# Editing a nanobody against a Lipacirellulaceae plasmid stabilization system protein

The target is a plasmid stabilization system protein from Lipacirellulaceae: MTFSIELLPRAQGDFEVMFSYLWKRSPEGAESWRQAFELATKRLKTNPLSCGLAPENKHFVFELRQLLFKTRYGRTYRAVFRIDESRVSIFRLCGPGQAPLSLDEIPYR

The starting nanobody, numbered sequentially along its chain, is: EVQLVESGGGLVQPGGSLRLSCAASGFTVLFYTVAWFRQAPGKEREGVSGIRALFGDIYYADSVKGRFTISSDNAKNTVYLQMNSLRPEDTAVYYCARLKDTSDPGLGPSDVAYWGKGTLVTVSS

Co-folded model of the target and the binder:
């Protein structure tokens, strides 16, 4: 079964902020990070249920999951997403060491 | 404001090559399916090729597979269509388009959210 993937507007903004920050330090590092994200999202296309529950899940009536991905330099990022039928919606991206999102930081309704 | 500006069209002989560019503003090309459509005189617009670079998705119409290559330069927010081995039947106005935000859209005109103004490609002796 193949899932469609949507990157919601808040997650697009998160991506842009993170990518821009990495690019200013190293264009090569930022591109490596983008490639790590692309590779990780292949799991969402075929087996999103293999991703564990997000810490934020305890505050919601629906299942929130997280996709963990790492750059070549070992920093862990996460994408917070929901599965609805055959669609995966990525709500937010979180950087290394970022605290779990509050209720108002996840725009799904 | 979403804008898509095509360039690179022109007159070329059969067997020749052209590279079309689509400079995008108002959205990040990386996150959306950006596609090329074409419309020959008296015909409906048809999908040619599409790319959604973030997820590694690339599509080609059967009529152009092996001859056309779509790519993106995400730093320049630009999508390209390299057209090789051009034929007279490739003559059309080529439009850059941003598709609706679904992960697996068809390449029909009804899947388009925003259109560019088009660039003319003429393949003739």
């Amino acid at each position: 079964m193949t899932f469609s993937i949507e990157l919601l507007p808040r997650a697009q903004g998160d991506f842009e902020v993170m990518f821009s920050y990495l690019w200013k330090r190293s264009p090569e590092g930022a591109e490596s990070w983008r490639q790590a994200f692309e590779l990780a999202t292949k799991r969402l296309k075929t087996n999103p249920l293999s991703c564990g529950l997000a810490p934020e899940n305890k505050h919601f009536v629906f299942e929130l999951r997280q996709l963990l991905f790492k750059t070549r330099y070992g920093r862990t990022y996460r994408a917070v997403f929901r599965i609805d039928e055959s669609r995966v919606s990525i709500f937010r991206l979180c950087g290394p060491g970022q605290a779990p999102l509050s209720l108002d930081e996840i725009p799904y309704r | 404001e979403v804008q898509l500006v095509e360039s690179g069209g022109g007159l070329v002989q059969p067997g020749g090559s052209l590279r079309l560019s689509c400079a995008a503003s108002g959205f990040t090309v990386l996150f959306y399916t950006v596609a090329w459509f074409r419309q020959a005189p008296g015909k409906e617009r048809e999908g040619v090729s599409g790319i959604r670079a973030l997820f590694g998705d690339i599509y080609y119409a059967d009529s152009v597979k092996g001859r056309f290559t779509i790519s993106s330069d995400n730093a320049k927010n630009t999508v390209y269509l390299q057209m090789n081995s051009l034929r007279p039947e490739d003559t059309a106005v080529y439009y850059c388009a941003r598709l609706k935000d679904t992960s697996d859209p068809g390449l029909g005109p009804s899947d388009v959210a925003y259109w560019g103004k088009g660039t003319l490609v003429t393949v003739s002796s």

All structures and binding outcomes here are computed predictions, not measurements.

## CDR1 and CDR2 around the target's Phe15

Would the Leu30→Gly/Phe31→Leu/Asp101→Glu/Leu107→Val variant outcompete the starting design, our initial reference? The binder's Leu30 rests on target Phe15, and its Phe31 on target Leu7, Gln12, Phe15 and Glu16. Its Asp101 lies near the target's like-charged Glu6, while Leu107 has no consistent partner. No, the variant is predicted to lose by a wide margin, with no reliable bound pose. Shrinking two neighboring hydrophobic side chains is a plausible cause, though the four edits cannot be separated.

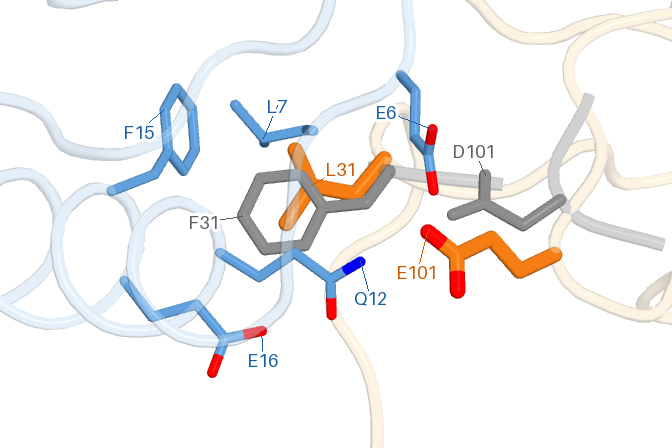
Phe31→Leu and Asp101→Glu near target Glu6, Leu7, Gln12, Phe15 and Glu16, with old side chains gray, new ones orange and target residues blue. In every panel, a dashed line is a polar contact in that particular model; the description keeps to bonds found in a majority of the models.

If we make Phe31→Arg/Leu54→Val, do we lose affinity? Both original residues touch target Leu7 and Phe15, and Leu54 also reaches target Phe37. Yes, predicted affinity falls sharply, and the binder has no clear placement. Putting a charge beside this hydrophobic patch while shortening another side chain probably leaves it poorly covered.

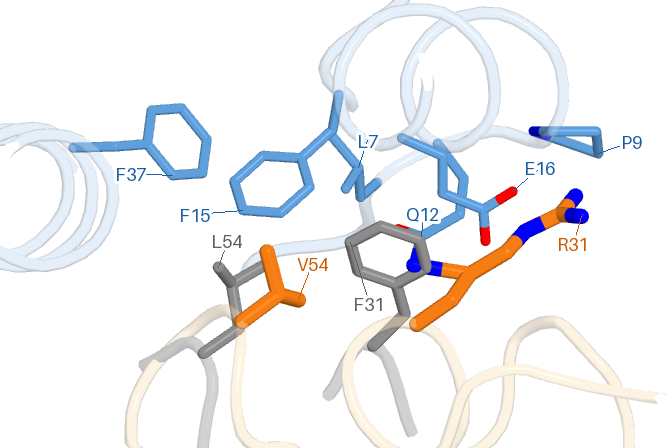
Phe31→Arg and Leu54→Val with target Leu7, Gln12, Phe15, Glu16 and Phe37.

Does Leu54→Ile, which reshapes the side chain facing target Leu7, Phe15 and Phe37, weaken or strengthen the association? It strengthens the modelled association, and this variant becomes the reference. Ile54 keeps Phe15 and Phe37 but gives up Leu7. Binder Phe55 gains target Ile90, while binder Tyr32 lets go of target Gln12. Isoleucine retains leucine's size and hydrophobicity but branches closer to the backbone, so the gain may come from a better fit of the loop.

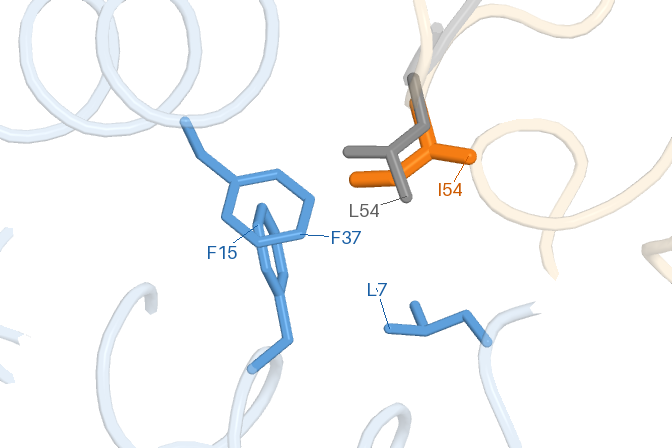
Leu54→Ile with target Leu7, Phe15 and Phe37.

Is the Leu30→Phe variant, which enlarges a side chain lying against target Phe15, worse at binding than the reference? Yes, it is predicted to be worse. Phe30 keeps that contact and adds target Arg34. Binder Tyr32 recovers target Gln12, but binder Phe55 loses target Ile90, and binder Asp101 now presses against target Glu6. Bringing two acids together may offset the added packing, although the contacts do not settle the cause.

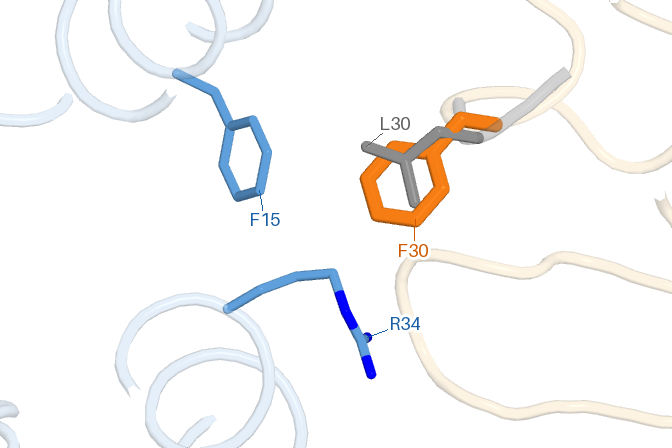
Leu30→Phe with target Phe15 and Arg34.

## CDR2 between the target's strand and helix

Is this nanobody a worse binder after Phe31→Ile/Ile54→Asn/Gly56→Lys/Ser103→Phe? In the reference, Phe31 and Ile54 together cover the target's Leu7, Phe15 and Phe37, while Gly56 grazes target Glu38 and Ser103 grazes target Ile5. Yes, it is expected to bind far worse. No convincing complex emerges. A polar asparagine facing two aromatic rings is one suspect, and the added bulk at binder positions 56 and 103 is another.

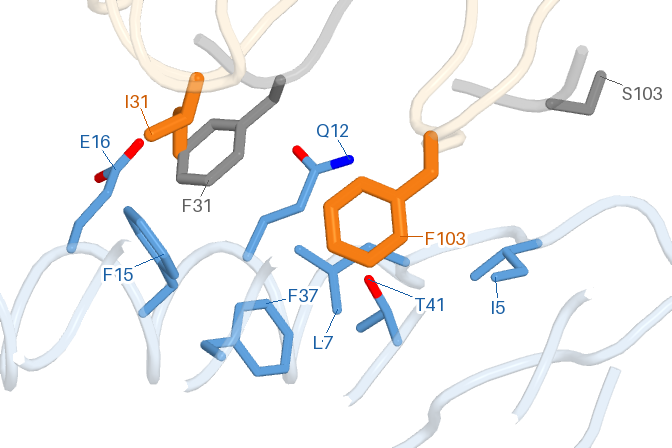
Phe31→Ile and Ser103→Phe with target Ile5, Leu7, Gln12, Phe15, Glu16 and Phe37.

Can Arg52→Thr/Ala53→Gly/Ile54→Asn/Gly56→Arg be regarded as beneficial? Arg52 hydrogen-bonds to the backbone of target Ile5, and Ile54 sits on target Phe15 and Phe37. Ala53 and Gly56 only skim the target helix around Glu38. No, the set is predicted to be highly detrimental, leaving the pose uncertain. It replaces a hydrogen-bonding residue and a hydrophobic anchor, and relocating a glycine may also alter the loop's shape.

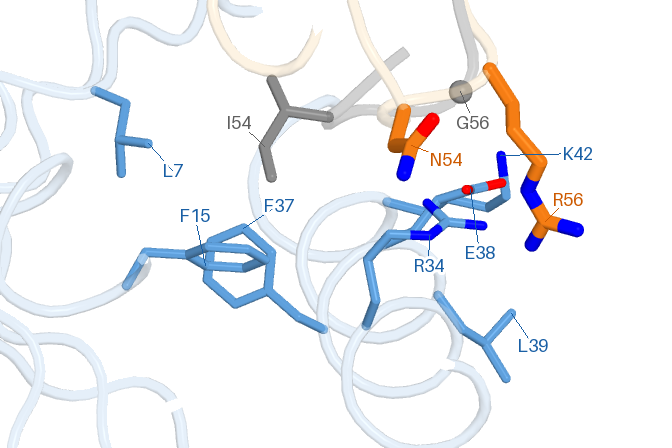
Ile54→Asn and Gly56→Arg, with the variant laid onto the reference pose, near target Phe15, Arg34, Phe37, Glu38 and Lys42.

Would the Phe31→Ile/Ile54→Leu/Phe55→His/Asp101→Ser variant outcompete the reference? Phe31 and Ile54 share the patch around target Phe15, Phe55 contacts target Ile5, Phe37, Thr41 and Ile90, and Asp101 has no stable contact. Yes, the prediction is that it would, so all four edits are carried forward.

The pose shifts. Ile31 keeps the old ring's partners and adds a hydrogen bond from its backbone to target Gln12, while Leu54 lies on target Phe37 and Thr41. His55 sits among target Ile5, Thr41, Lys42 and Lys45, hydrogen-bonding to both the side chain and backbone of Thr41. Ser101 touches target Pro9 and bonds to Gln12. Binder Thr28 and Leu30 also gain contacts, though binder Asp57 loses its salt bridge to target Lys45. Histidine's polar ring and the removal of an acid near target Glu6 plausibly help, but no single edit can take the credit.

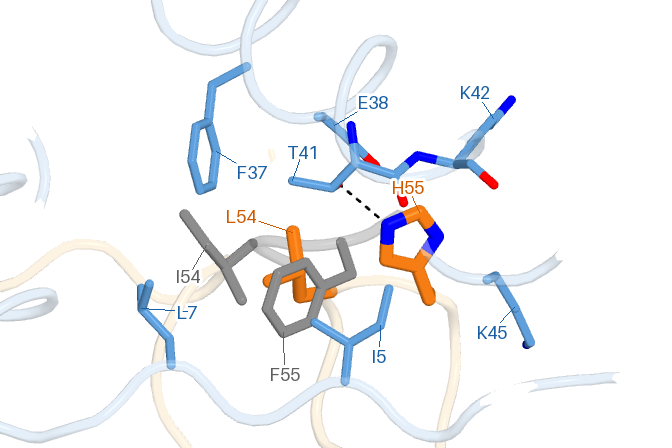
Phe55→His and Ile54→Leu with target Ile5, Phe37, Glu38, Thr41, Lys42 and Lys45.

## The loops around the target's Gln12 and Glu16

If we make Ile31→Asn, changing the residue that meets target Leu7, Gln12, Phe15 and Glu16, do we lose affinity? Yes, computed affinity drops steeply, and no dependable pose remains. Asparagine is not much smaller than isoleucine but is far more polar, so this lone edit suggests that the site needs a hydrocarbon surface against Leu7 and Phe15.

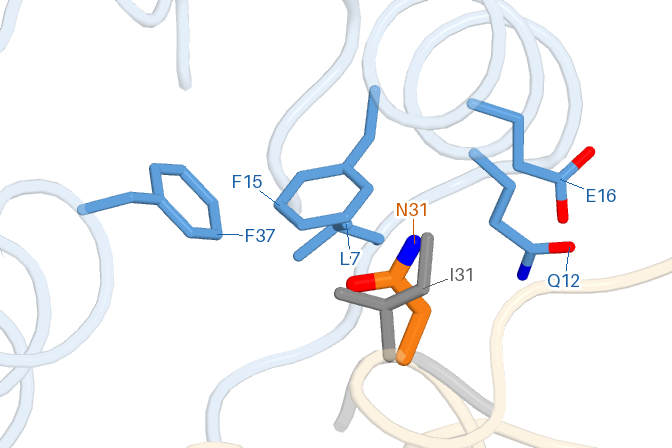
Ile31→Asn with target Leu7, Gln12, Phe15, Glu16 and Phe37.

Does Ile31→Leu/Thr102→Val weaken or strengthen the association? Ile31 occupies that same site, and Thr102 leans on target Pro9. The pair greatly weakens the predicted association. Leu31 keeps the backbone hydrogen bond to target Gln12 but stops packing against it, and Val102 still touches Pro9. Binder Tyr32 and Ser101 lose packing against target Glu16 and Pro9, respectively, while binder Leu54 gains target Leu7. These modest changes do not fully explain so large a loss, though the altered branching or the missing hydroxyl could matter.

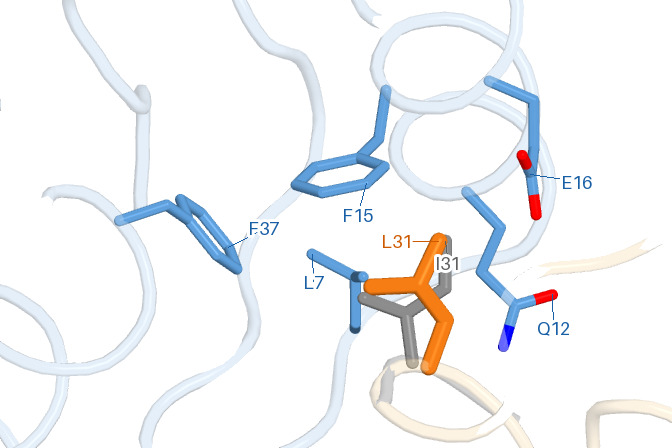
Ile31→Leu with target Leu7, Gln12, Phe15, Glu16 and Phe37.

Is the Phe27→Tyr/Thr28→Ser/Arg52→Val/Leu54→Ile variant worse at binding than the reference? Phe27 and Arg52 only brush target Glu16 and Ile5, respectively. Thr28 touches target Phe15 and bonds to Glu16, and Leu54 rests on target Phe37 and Thr41. Yes, it is predicted to be much worse, and it cannot be placed with confidence. Losing threonine's methyl group or arginine's reach may contribute. Isoleucine at binder position 54 helped earlier, but in a different pose and with different neighbors.

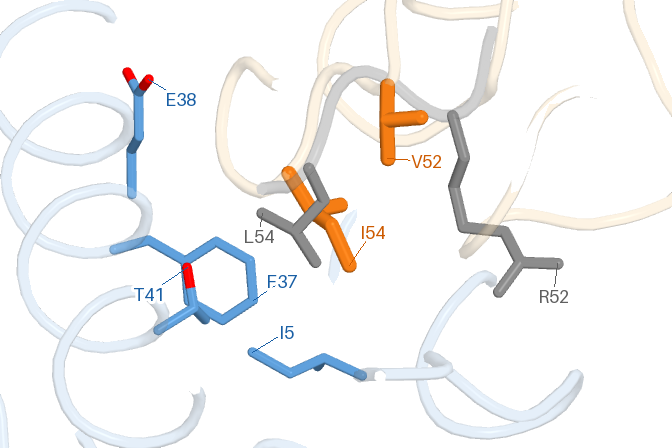
Leu54→Ile and Arg52→Val with target Ile5, Phe37, Glu38 and Thr41.

Is the nanobody a worse binder after Phe27→Val/Ile31→Val/Ser101→Thr/Thr102→Ser? Phe27 lies at the edge of target Glu16, Ile31 fills the site beside target Phe15, and Ser101 and Thr102 both touch target Pro9, with Ser101 also bonding to Gln12. Yes, it binds worse in the prediction. Val27 stays peripheral. Val31 keeps target Leu7, Phe15 and its backbone hydrogen bond but no longer packs against Gln12 or Glu16. Thr101 touches Pro9 and Gln12 without the hydrogen bond, and Ser102 hardly reaches Pro9. Several small losses probably add up.

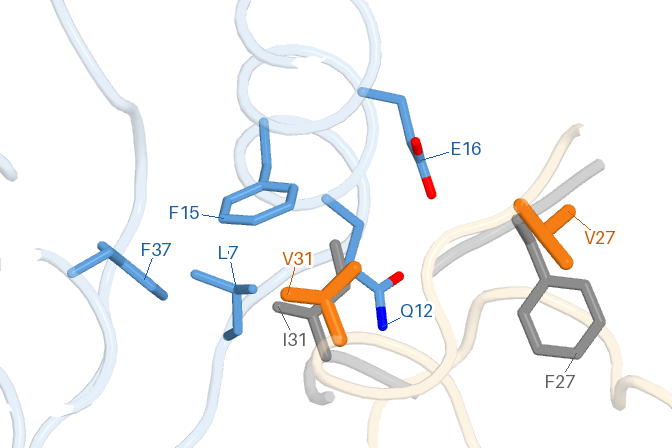
Ile31→Val and Phe27→Val with target Leu7, Gln12, Phe15, Glu16 and Phe37.

Can Ile31→His/Ser101→Tyr be regarded as beneficial? Both original residues hydrogen-bond to target Gln12, and Ile31 also covers target Leu7 and Phe15. No, the pair is strongly detrimental to modelled binding, and no well-defined pose results. Histidine may be too polar for the hydrophobic site, and tyrosine may be too large for the space serine occupies.

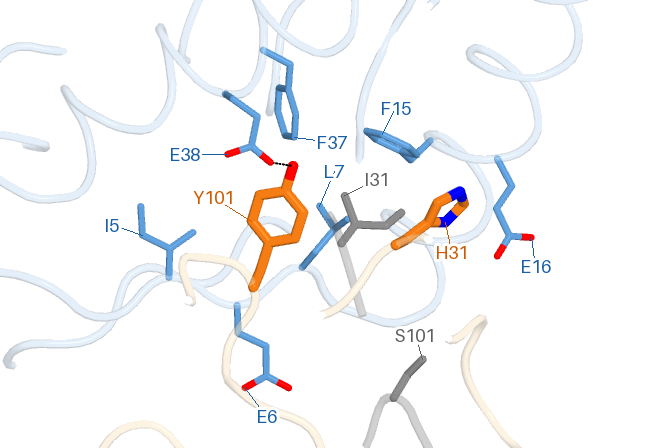
Ile31→His and Ser101→Tyr with target Ile5, Glu6, Leu7, Phe15, Glu16 and Phe37.

Would the Phe27→Met/Leu30→Phe variant outcompete the reference? Phe27 makes only glancing contact with target Glu16, and Leu30 now lies against target Arg34 and Glu38. Yes, it is expected to, and it becomes the reference.

Met27 remains marginal, while Phe30 spans target Phe15, Arg34 and Glu38. Binder Thr28 gains target Phe19, binder Tyr32 bonds to target Glu16, and binder Leu54 reaches Glu38. In exchange, binder Ile31 loses its Gln12 hydrogen bond and Glu16 contact, and binder His55 leaves target Ile5. Leu30→Phe alone was unfavorable earlier, so the shifted pose may suit the ring better, or Met27 may contribute indirectly.

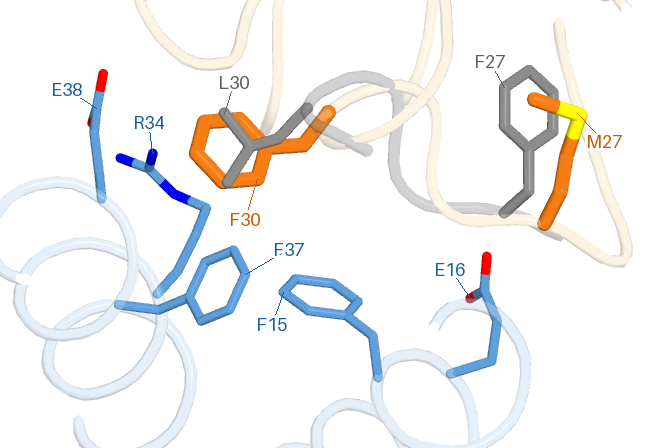
Leu30→Phe and Phe27→Met with target Phe15, Glu16, Arg34, Phe37 and Glu38.

## CDR2 and CDR3 along the target's Ile5 and Glu6

If we make Met27→Ile/Phe30→Glu/Arg52→Phe/Thr102→Asn, do we lose affinity? Met27 grazes target Glu16, and Phe30 covers target Phe15, Arg34 and Glu38. In this reference, Arg52 bonds to the backbone of target Ile5, while Thr102 bonds to target Glu6 and the Leu7 backbone and touches Gln12. Yes, predicted affinity falls a long way. Ile27 stays at the margin, and Glu30 trades the ring's packing for a salt bridge with Arg34. Phe52 cannot make arginine's hydrogen bond, and Asn102 bonds to the Ile5 backbone in place of threonine's partners. The new salt bridge apparently cannot repay these losses.

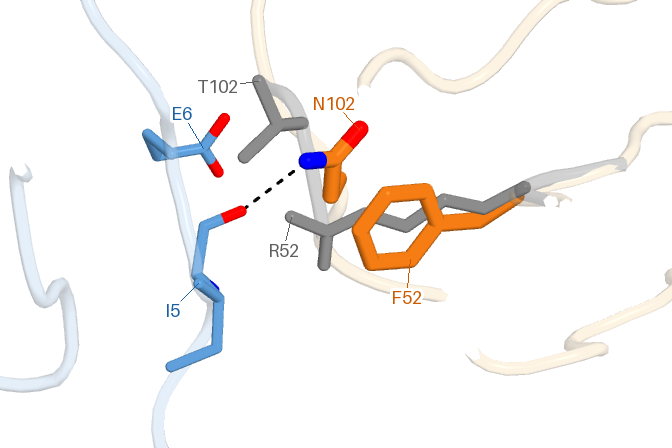
Thr102→Asn and Arg52→Phe near target Ile5 and Glu6, with the old binder laid onto the new pose.

Does Arg52→Gln/His55→Phe weaken or strengthen the association? Arg52 holds the target's Ile5 backbone, while His55 nestles along the target helix, bonding to Thr41 and the backbones of Glu38 and Lys42. The modelled association is much weaker. Gln52 has no lasting contact, and Phe55 touches target Ile5 and bonds to target Lys45 through its own backbone. Binder Ser103 gains a bond to target Arg87, but this probably cannot replace those made by arginine and histidine's ring nitrogens.

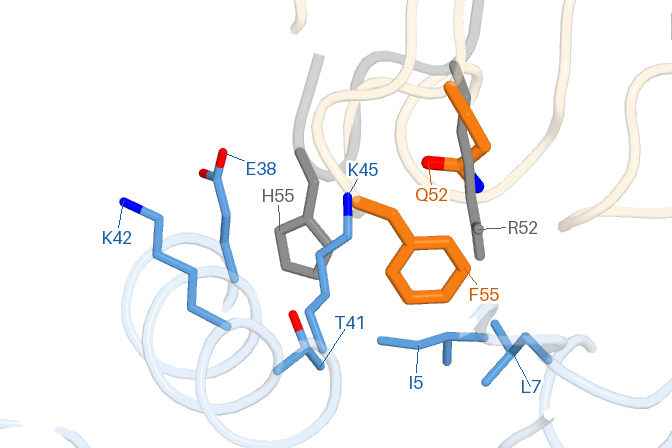
His55→Phe and Arg52→Gln with target Ile5, Glu38, Thr41, Lys42 and Lys45.

Is the Ala53→Lys/Ser103→Asn variant worse at binding than the reference? Ala53 just reaches target Glu38, and Ser103 bonds to target Glu6 through both backbone and side chain. Yes, it is predicted to be far worse. Lys53 forms no salt bridge with Glu38, and Asn103 loses the Glu6 bonds, merely brushing target Ser4 and Ile5. Nearby contacts rearrange: binder Arg52 releases the Ile5 backbone, and binder His55 bonds there instead of to Glu38. The longer amide may fit the strand poorly, or lysine may displace CDR2.

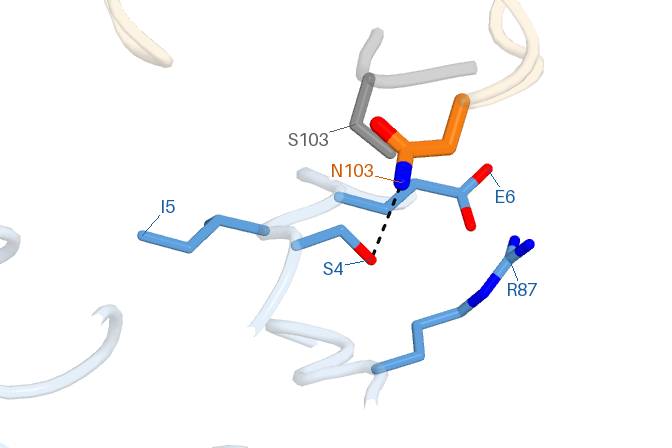
Ser103→Asn with target Ser4, Ile5, Glu6 and Arg87.

## The whole interface

The best design carries Phe27→Met/Leu30→Phe/Phe31→Ile/Phe55→His/Asp101→Ser, with position 54 back at its original leucine. It is predicted to bind far better than the start, through a confidently modelled interface.

Its sequence is: EVQLVESGGGLVQPGGSLRLSCAASGMTVFIYTVAWFRQAPGKEREGVSGIRALHGDIYYADSVKGRFTISSDNAKNTVYLQMNSLRPEDTAVYYCARLKSTSDPGLGPSDVAYWGKGTLVTVSS

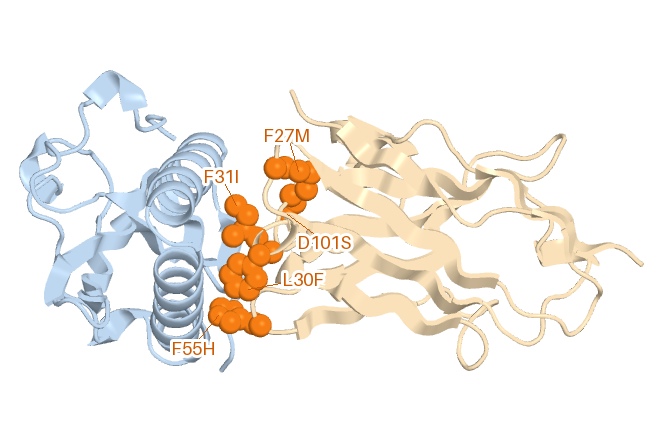
The final complex, with the target pale blue, the binder pale orange and side chains that differ from the start as orange spheres.

The predictions favor a binder that covers the target's Leu7, Phe15 and Phe37 with well-fitted hydrophobic side chains. In the best design these are Phe30, Ile31 and Leu54. The preferred shapes at 30 and 54 appear to depend on the pose and neighboring edits. At 31, asparagine alone is enough to undo the modelled complex, and even the variants carrying leucine or valine lose ground.

Around that core, the predictions favor hydrogen-bonding side chains. Binder Thr28 and Tyr32 engage target Glu16, binder His55 offers a polar ring to the helix around target Thr41, and binder Arg52 reaches the target's Ile5 backbone. In CDR3, the small hydroxyl-bearing Ser101, Thr102 and Ser103 gather around target Glu6.

The predictions argue against polar or charged residues at binder positions 30, 31 and 54, an acid at 101, larger side chains at 101 to 103, and giving up the hydrogen bonds of Arg52 and His55. Most of these cautions come from combined edits, so they are firmer as an overall pattern than as rules for any one position.